# Side-chain changes in a nanobody against MoaD

The target is molybdenum cofactor biosynthesis protein MoaD from Halorhodospira halochloris.

Target sequence: MSTTKEHIAVYIEFFGAFREYGTGVELSLESGCRAEQVKLALESTIGSGAANLLTHSVLADEEQILGPDWQLDKPAHLAILPPVSGG

Starting nanobody, numbered sequentially along the chain: QVQLVESGGGLVQAGDSLRLSCAASGRSISNLNLGWFRQALGKEREFVAVISWSGGSTYYTDSVKGRFTISRDNAKNTVYLQMNSLKPEDTAVYYCARLFVFNRNYAYDESNYDYWGQGTQVTVSS

The predicted pose of the binder on its target:
């Protein structure tokens, strides 16, 4: 039944150190993508120079930090947040 | 997109109270986490307070706890900062901004805020 996968628009707003890459980017991603897959697509878009930063970064929507069980199921406005420094 | 405009600043004496307003246009604040920063002359901008979109949670920097109260009025599309027992060290330009996700690990760093207003000056004299 689902041999053709829907693509869903995802806008990722850049914060912290990610601001050197711009204000944000829109991606078109398959339904069911998990947060780590979204980060890989983001890396492909902004360049492999961001790989280490992305590894230690988290995605969030306007309500919460996205966990490992999150899946893309509808158009989303997300943020990419760099690692928290020790304070 | 949202535009934030601060108002209510002025010159007051130490011990006085002042209420700042952050009026939003373009979007309802009912789904926005909104906060206040301040910048004294010659210093970096520092976090003051933030309120969650639901109004159920707030964070304050230590130096203002017990003196400042952040609140929201969704009907007026406005967030307020009530500043009591003002001190000369509260003198600064106060800015309103949106925190993308309400989380204490990100709330204190200005780089996680956007839609910055132009600021309102508060001056507290001895």
């Amino acid at each position: 039944m689902s041999t053709t996968k829907e693509h869903i628009a995802v806008y990722i707003e850049f914060f912290g150190a990610f601001r050197e890459y711009g204000t944000g980017v829109e991606l078109s991603l398959e339904s069911g993508c998990r947060a780590e897959q979204v980060k890989l697509a983001l890396e492909s878009t902004i360049g492999s120079g961001a790989a280490n930063l992305l590894t230690h970064s988290v995605l969030a929507d306007e309500e919460q930090i996205l966990g490992p069980d999150w899946q893309l199921d509808k158009p989303a406005h997300l943020a990419i947040l760099p690692p928290v420094s020790g304070g | 997109q949202v535009q934030l405009v601060e108002s209510g600043g002025g010159l007051v004496q130490a011990g006085d109270s002042l209420r700042l307003s952050c009026a939003a246009s373009g979007r309802s604040i009912s789904n926005l986490n909104l906060g206040w920063f301040r910048q004294a002359l010659g210093k970096e901008r520092e976090f003051v307070a933030v309120i969650s979109w639901s109004g159920g949670s707030t964070y304050y920097t230590d130096s203002v706890k017990g003196r400042f109260t952040i609140s929201r009025d969704n009907a007026k599309n406005t967030v307020y900062l009530q500043m009591n027992s003002l001190k000369p060290e509260d003198t600064a330009v106060y800015y309103c901004a949106r925190l993308f996700v309400f989380n204490r690990n990100y709330a204190y760093d200005e780089s996680n805020y956007d839609y910055w207003g132009q600021g309102t000056q508060v001056t507290v004299s001895s």

All structures and effects on binding come from computational prediction, and none has been measured.

## CDR3 and the target's G16–R19 segment

The template, meaning the best design so far, is initially the starting nanobody. The first mutant is R98→Q/S111→V, both in CDR3. R98 forms salt bridges with the target's E13 and E62, while S111 hydrogen-bonds through its backbone to target G16 and R19. The pair is predicted to impair binding severely, and the model cannot place the mutant reliably. Glutamine lacks the charge for a salt bridge, and valine may strain the local backbone, but the two effects cannot be separated.

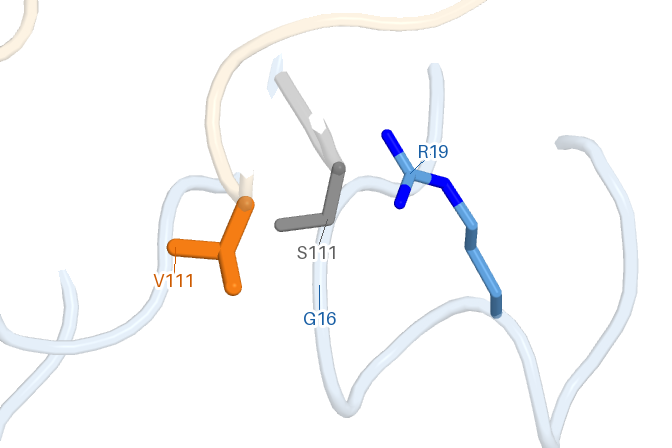
S111→V beside target G16 and R19, with the old side chain in gray, the new one in orange and target residues in blue. Each close-up shows one of several predicted models, with close polar atoms joined by dashes; some don't hold up in repeat predictions, and the text doesn't count them.

Y113→N changes another CDR3 residue whose backbone hydrogen-bonds to target R19. In silico, it underperforms the template by a wide margin, with no dependable binding geometry. Asparagine has the same backbone atoms, so that bond alone does not explain the result. The ring may help support the loop.

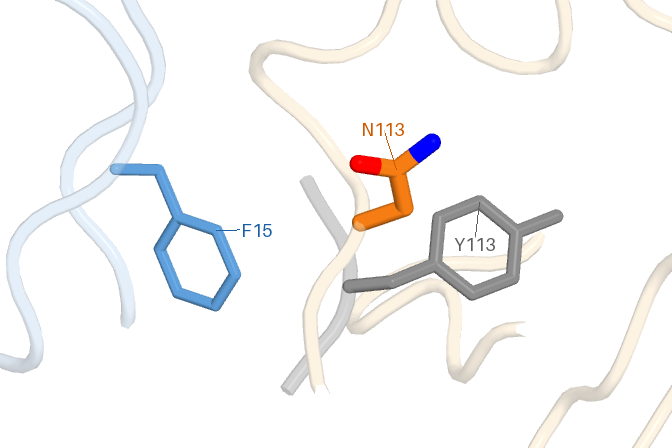
Y113→N, shown with target F15.

## The nanobody's F100 and V101

L32→Y/V101→I combines changes in CDR1 and CDR3. L32 has no consistent contact with the target, whereas V101 rests against target A60 and Q64. This mutant falls far below the template in silico, and its position on MoaD becomes uncertain. Both changes add bulk, and either could be responsible.

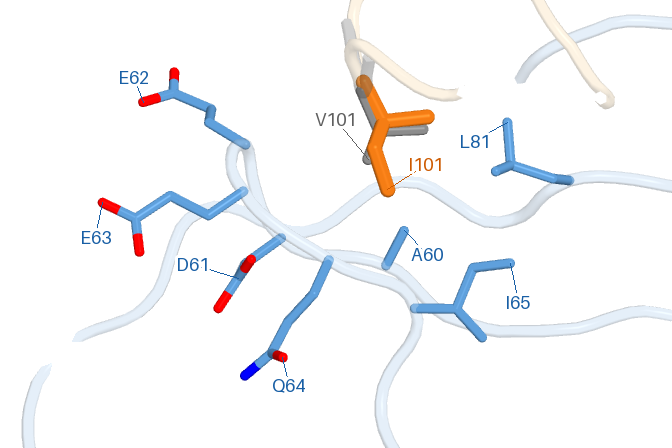
V101→I beside target A60 through I65 and L81.

V101→P changes only the valine lying against target A60 and Q64. It is predicted to impair binding greatly, and no convincing complex emerges. Proline is similar in size to valine, but it restricts the backbone and removes an amide hydrogen, which may distort CDR3.

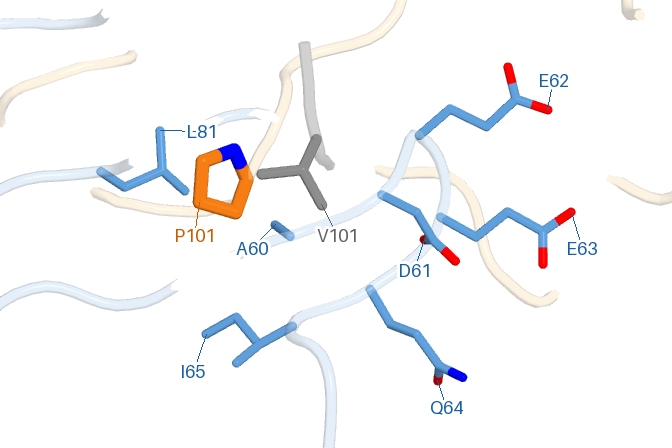
V101→P with target A60 through I65 and L81.

F100→L alters the neighboring CDR3 residue, whose ring sits among target F15, D61, E62, H77, L78 and A79. The mutant underperforms badly in silico and cannot be positioned with confidence. Leucine is also hydrophobic, but probably cannot fill the space as a flat ring does.

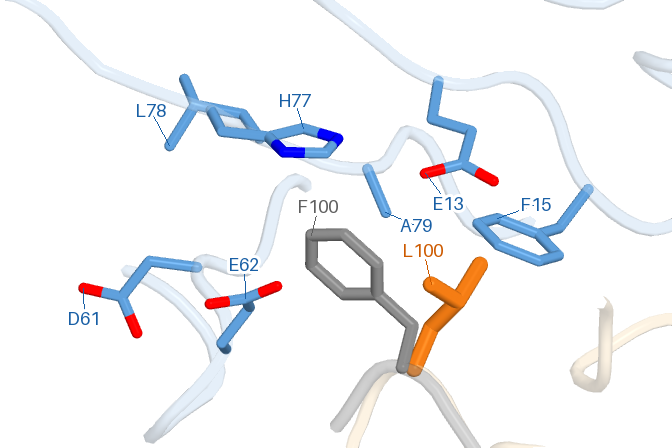
F100→L overlaid on the template's pose, near target F15, D61, E62 and H77 through A79.

V101→W puts the largest side chain at the contact with target A60 and Q64. The change is predicted to impair binding sharply, leaving the arrangement of the complex unresolved. Taken with the proline mutant, this suggests that the site needs both a compact side chain and a suitable backbone shape.

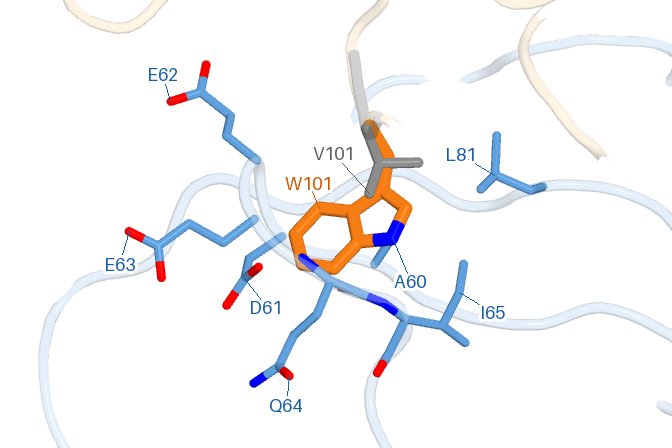
V101→W overlaid on the template's pose, beside target A60 through I65 and L81.

## Around the target's E13 and E62

R98→M replaces the arginine that bridges target E13 and E62 with a long, neutral side chain. It underperforms heavily in silico, without a trustworthy placement. Methionine keeps much of the reach, so the missing charge and hydrogen-bond donors are the likely cause. The earlier mutant containing glutamine fits this reading.

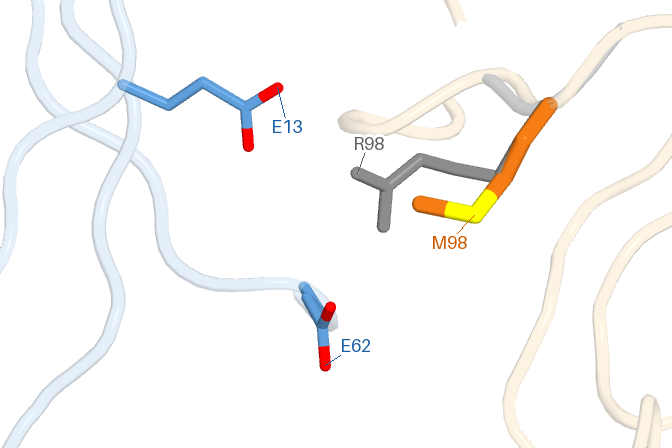
R98→M overlaid on the template's pose, with target E13 and E62.

F100→W/Y106→K changes two CDR3 aromatics. F100 occupies the site around target F15 and A79, and Y106 lies against target I65, L81 and V84. Together they are predicted to impair binding severely, and the model finds no reliable fit. Tryptophan may crowd one site, and lysine brings charge to a hydrophobic patch, but this mutant cannot apportion the blame.

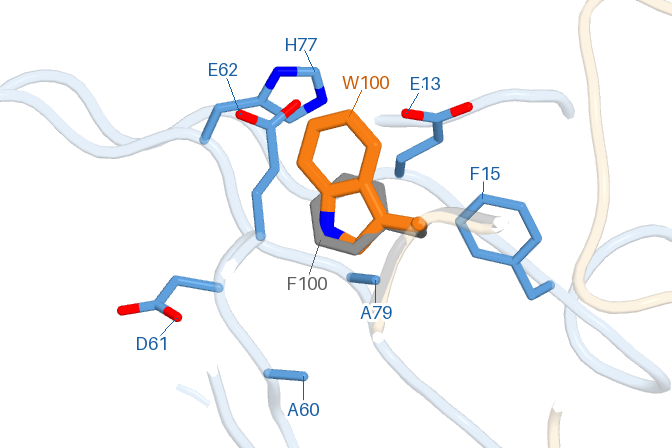
F100→W overlaid on the template's pose, near target E13, F15, E62, H77 and A79.

R27→W removes a CDR1 arginine that forms a salt bridge with target E62. The mutant underperforms in silico, though less drastically than the preceding ones. Its placement is also uncertain. An uncharged ring cannot replace the ion pair, which probably helps orient the nanobody.

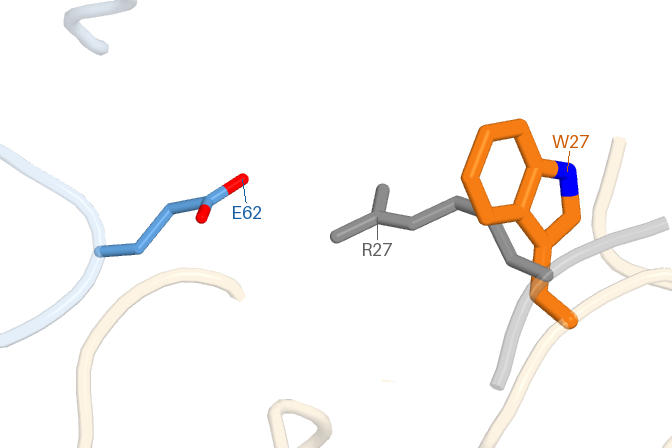
R27→W next to target E62.

D114→S changes a CDR3 aspartate that presses against target F15 and lies close to the similarly charged target E13. This change is predicted to improve binding, and the mutant becomes the template. Serine only grazes E13 and F15. Relief of charge repulsion apparently outweighs the reduced packing, so a smaller contact can be the better one.

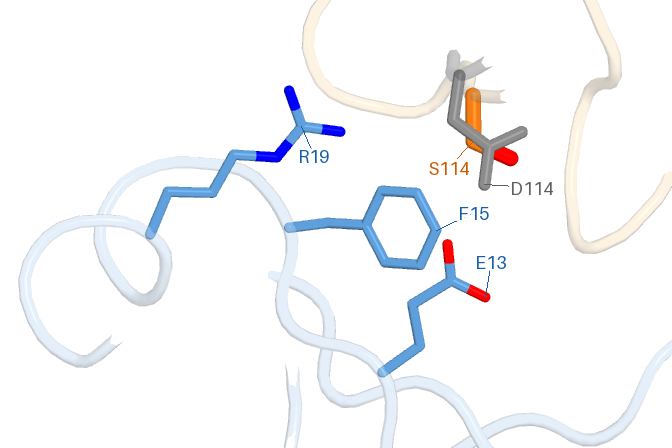
D114→S with target E13, F15 and R19.

N33→E acts on a CDR1 asparagine that just brushes target E62. Against the new template it underperforms greatly in silico, and no well-defined complex is obtained. The likely reason is that it places a negative charge beside another, recreating the kind of conflict that D114→S removes.

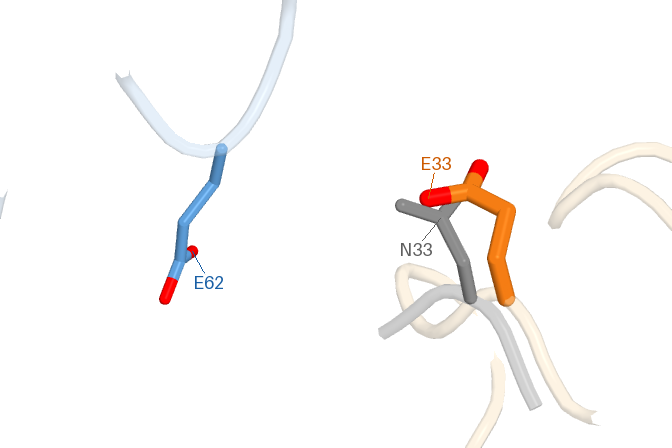
N33→E beside target E62.

## The target's F15 and L81–V84 surface, with its surroundings

F100→W now appears alone, enlarging the ring that contacts target F15, D61, E62 and H77 through A79. It is predicted to impair binding strongly, with no credible placement on the target. Tryptophan is thus damaging even without Y106→K. Since leucine also fares poorly, the site seems to select for the size and shape of phenylalanine.

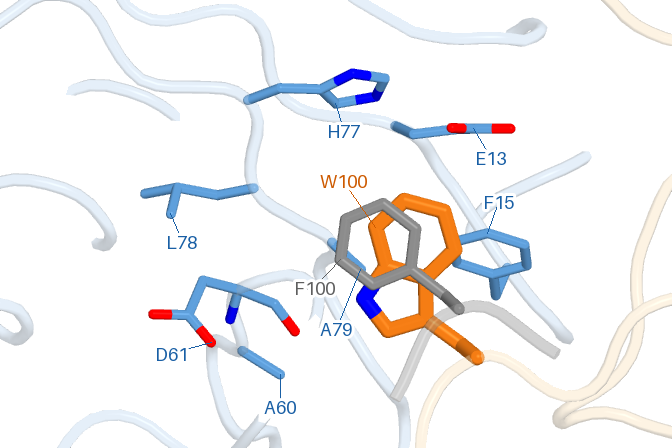
F100→W among target E13, F15, A60, D61 and H77 through A79.

N112→V changes a CDR3 asparagine in only marginal contact with target F15 and L81. The mutant outperforms the template in silico and replaces it. Valine packs against both residues, although the nanobody's N105 loosens its contact with target V84. A compact nonpolar side chain probably suits these hydrophobic neighbors better than an amide does.

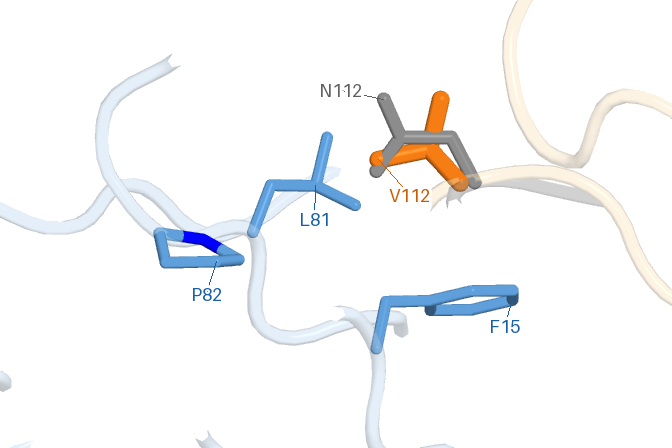
N112→V with target F15, L81 and P82.

N105→H/V112→T changes two CDR3 residues: N105, now scarcely reaching target V84, and the valine just placed against target F15 and L81. The combination is predicted to improve binding further, so both changes join D114→S in the template. H105 packs against V84, while T112 only skims F15 and V84. The histidine ring may supply useful surface as threonine preserves valine's branched shape, but neither change can be credited alone.

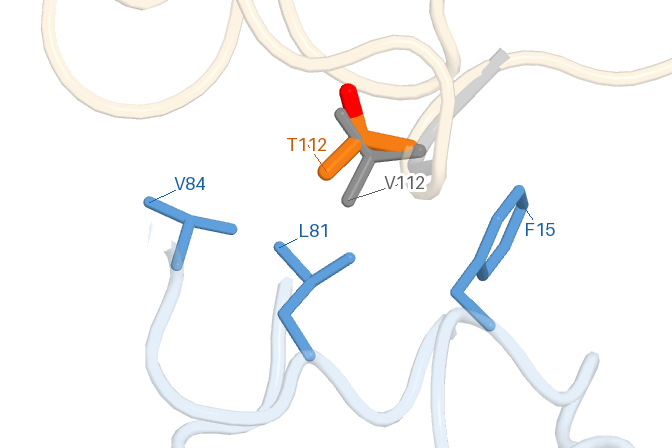
V112→T with target F15, L81 and V84.

N33→D returns to the CDR1 asparagine at the edge of target E62. In silico, the mutant underperforms by a large margin. Aspartate still touches E62 only lightly, but the interface shifts: the nanobody's Y106 gains contact with target V58, while R98 loses its salt bridge to target E13 and H105 leaves target V84. Both acids at position 33 fare badly despite their different lengths, which points to charge repulsion.

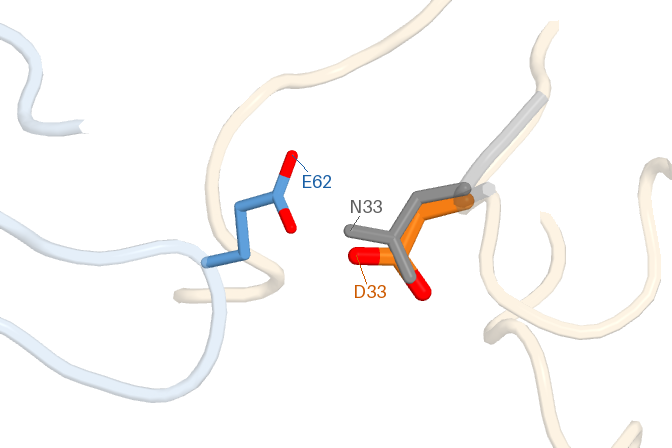
N33→D next to target E62.

F100→L/H105→Y alters the ring seated by target F15 and A79 together with the histidine on target V84. A large drop follows in silico, with the mutant underperforming the template and lacking a reliable orientation. The earlier result for leucine makes it the main suspect, while the effect of tyrosine remains unknown.

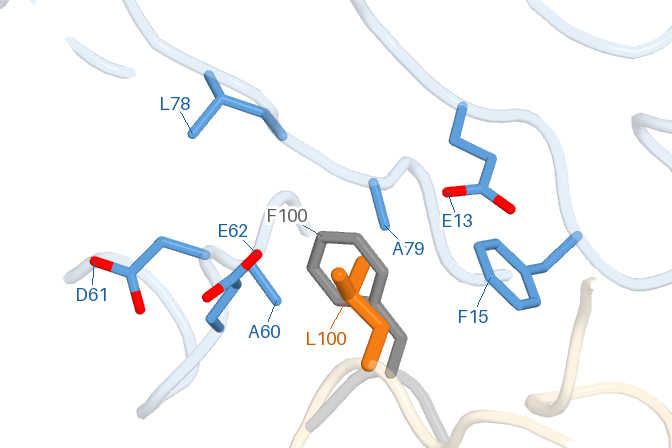
F100→L with target E13, F15, A60, D61, E62, L78 and A79.

F100→L alone, on the same template, again removes the ring from target F15, D61, E62 and H77 through A79. It is predicted to impair binding severely, and the complex remains ill-defined. Leucine is therefore enough to produce a large loss without H105→Y. The gains elsewhere in CDR3 do not appear to reduce the need for phenylalanine.

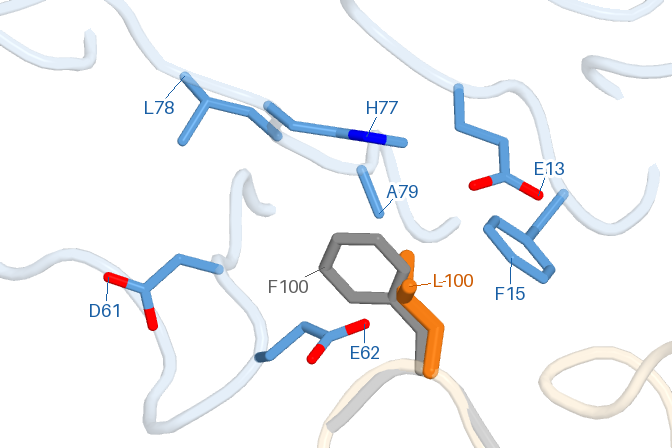
F100→L near target E13, F15, D61, E62 and H77 through A79.

Y106→I/Y115→N replaces two CDR3 tyrosines. Y106 covers target I65, L81 and V84, whereas Y115 has only a glancing contact with target E13. The mutant underperforms markedly in silico. I106 retains only V84, and N115 makes no lasting contact. The nanobody's S114 gains packing on target F15, but H105 loses target V84 and S111 loses its hydrogen bond to target R19. Reduced coverage of the hydrophobic patch is a plausible cause, although Y115→N may contribute.

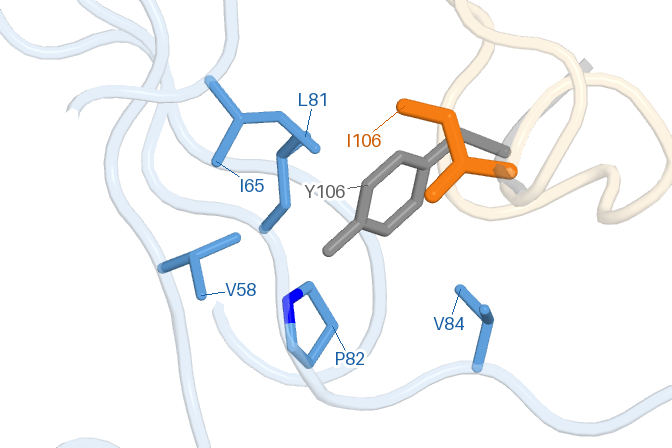
Y106→I with target V58, I65, L81, P82 and V84.

T112→Y enlarges the threonine that lightly touches target F15 and V84. The change is predicted to impair binding, though not drastically, and the template stays. Tyrosine packs against target L81, P82 and V84 and hydrogen-bonds to the target backbone at P82, P83 and V84. However, the nanobody's H105 and D109 both lose their packing on V84. The ring seems to win its contacts by displacing its neighbors, whereas valine and threonine take up less room.

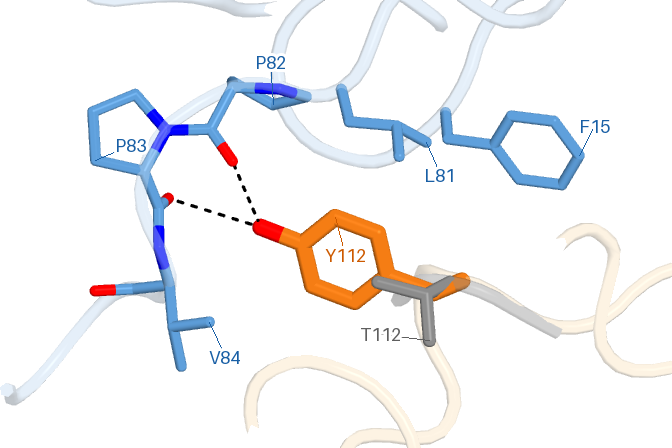
T112→Y with target F15 and L81 through V84.

## The interface as a whole

The best design carries N105→H/N112→T/D114→S. It far outperforms the starting nanobody in silico, and its interface is predicted with confidence.

Final sequence: QVQLVESGGGLVQAGDSLRLSCAASGRSISNLNLGWFRQALGKEREFVAVISWSGGSTYYTDSVKGRFTISRDNAKNTVYLQMNSLKPEDTAVYYCARLFVFNRHYAYDESTYSYWGQGTQVTVSS

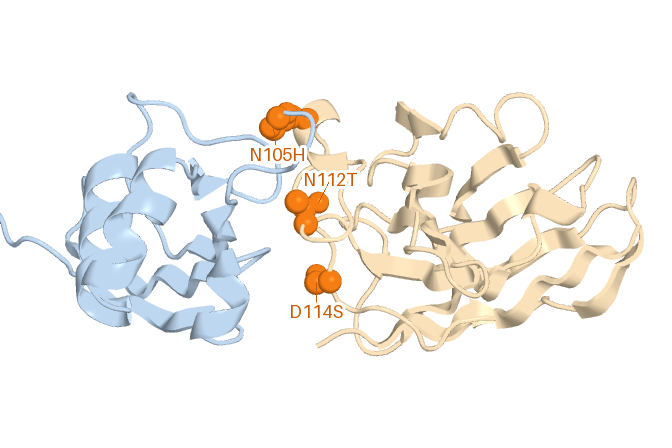
The final complex, with the target in pale blue, the nanobody in pale orange and the side chains that differ from the start as orange spheres.

Around the target's acidic E13 and E62, the predictions favor arginine at nanobody positions 27 and 98, and neutral residues at 33 and 114. Beside these, they favor phenylalanine at 100 for the site around target F15 and A79, and valine at 101 against target A60 and Q64. Tyrosine at 113 is also preferred, perhaps to support the loop whose backbone, at S111 and Y113, binds target G16 and R19.

On the target's hydrophobic I65, L81 and V84 patch, the favored arrangement keeps Y106 and D109 and pairs H105 with a small, branched residue at 112, although the support for Y106 and H105 comes only from double mutants. The predictions argue against placing acids near the target's glutamates, resizing F100, putting proline or a large ring at 101, and adding bulk at 112 that costs neighboring residues their contacts.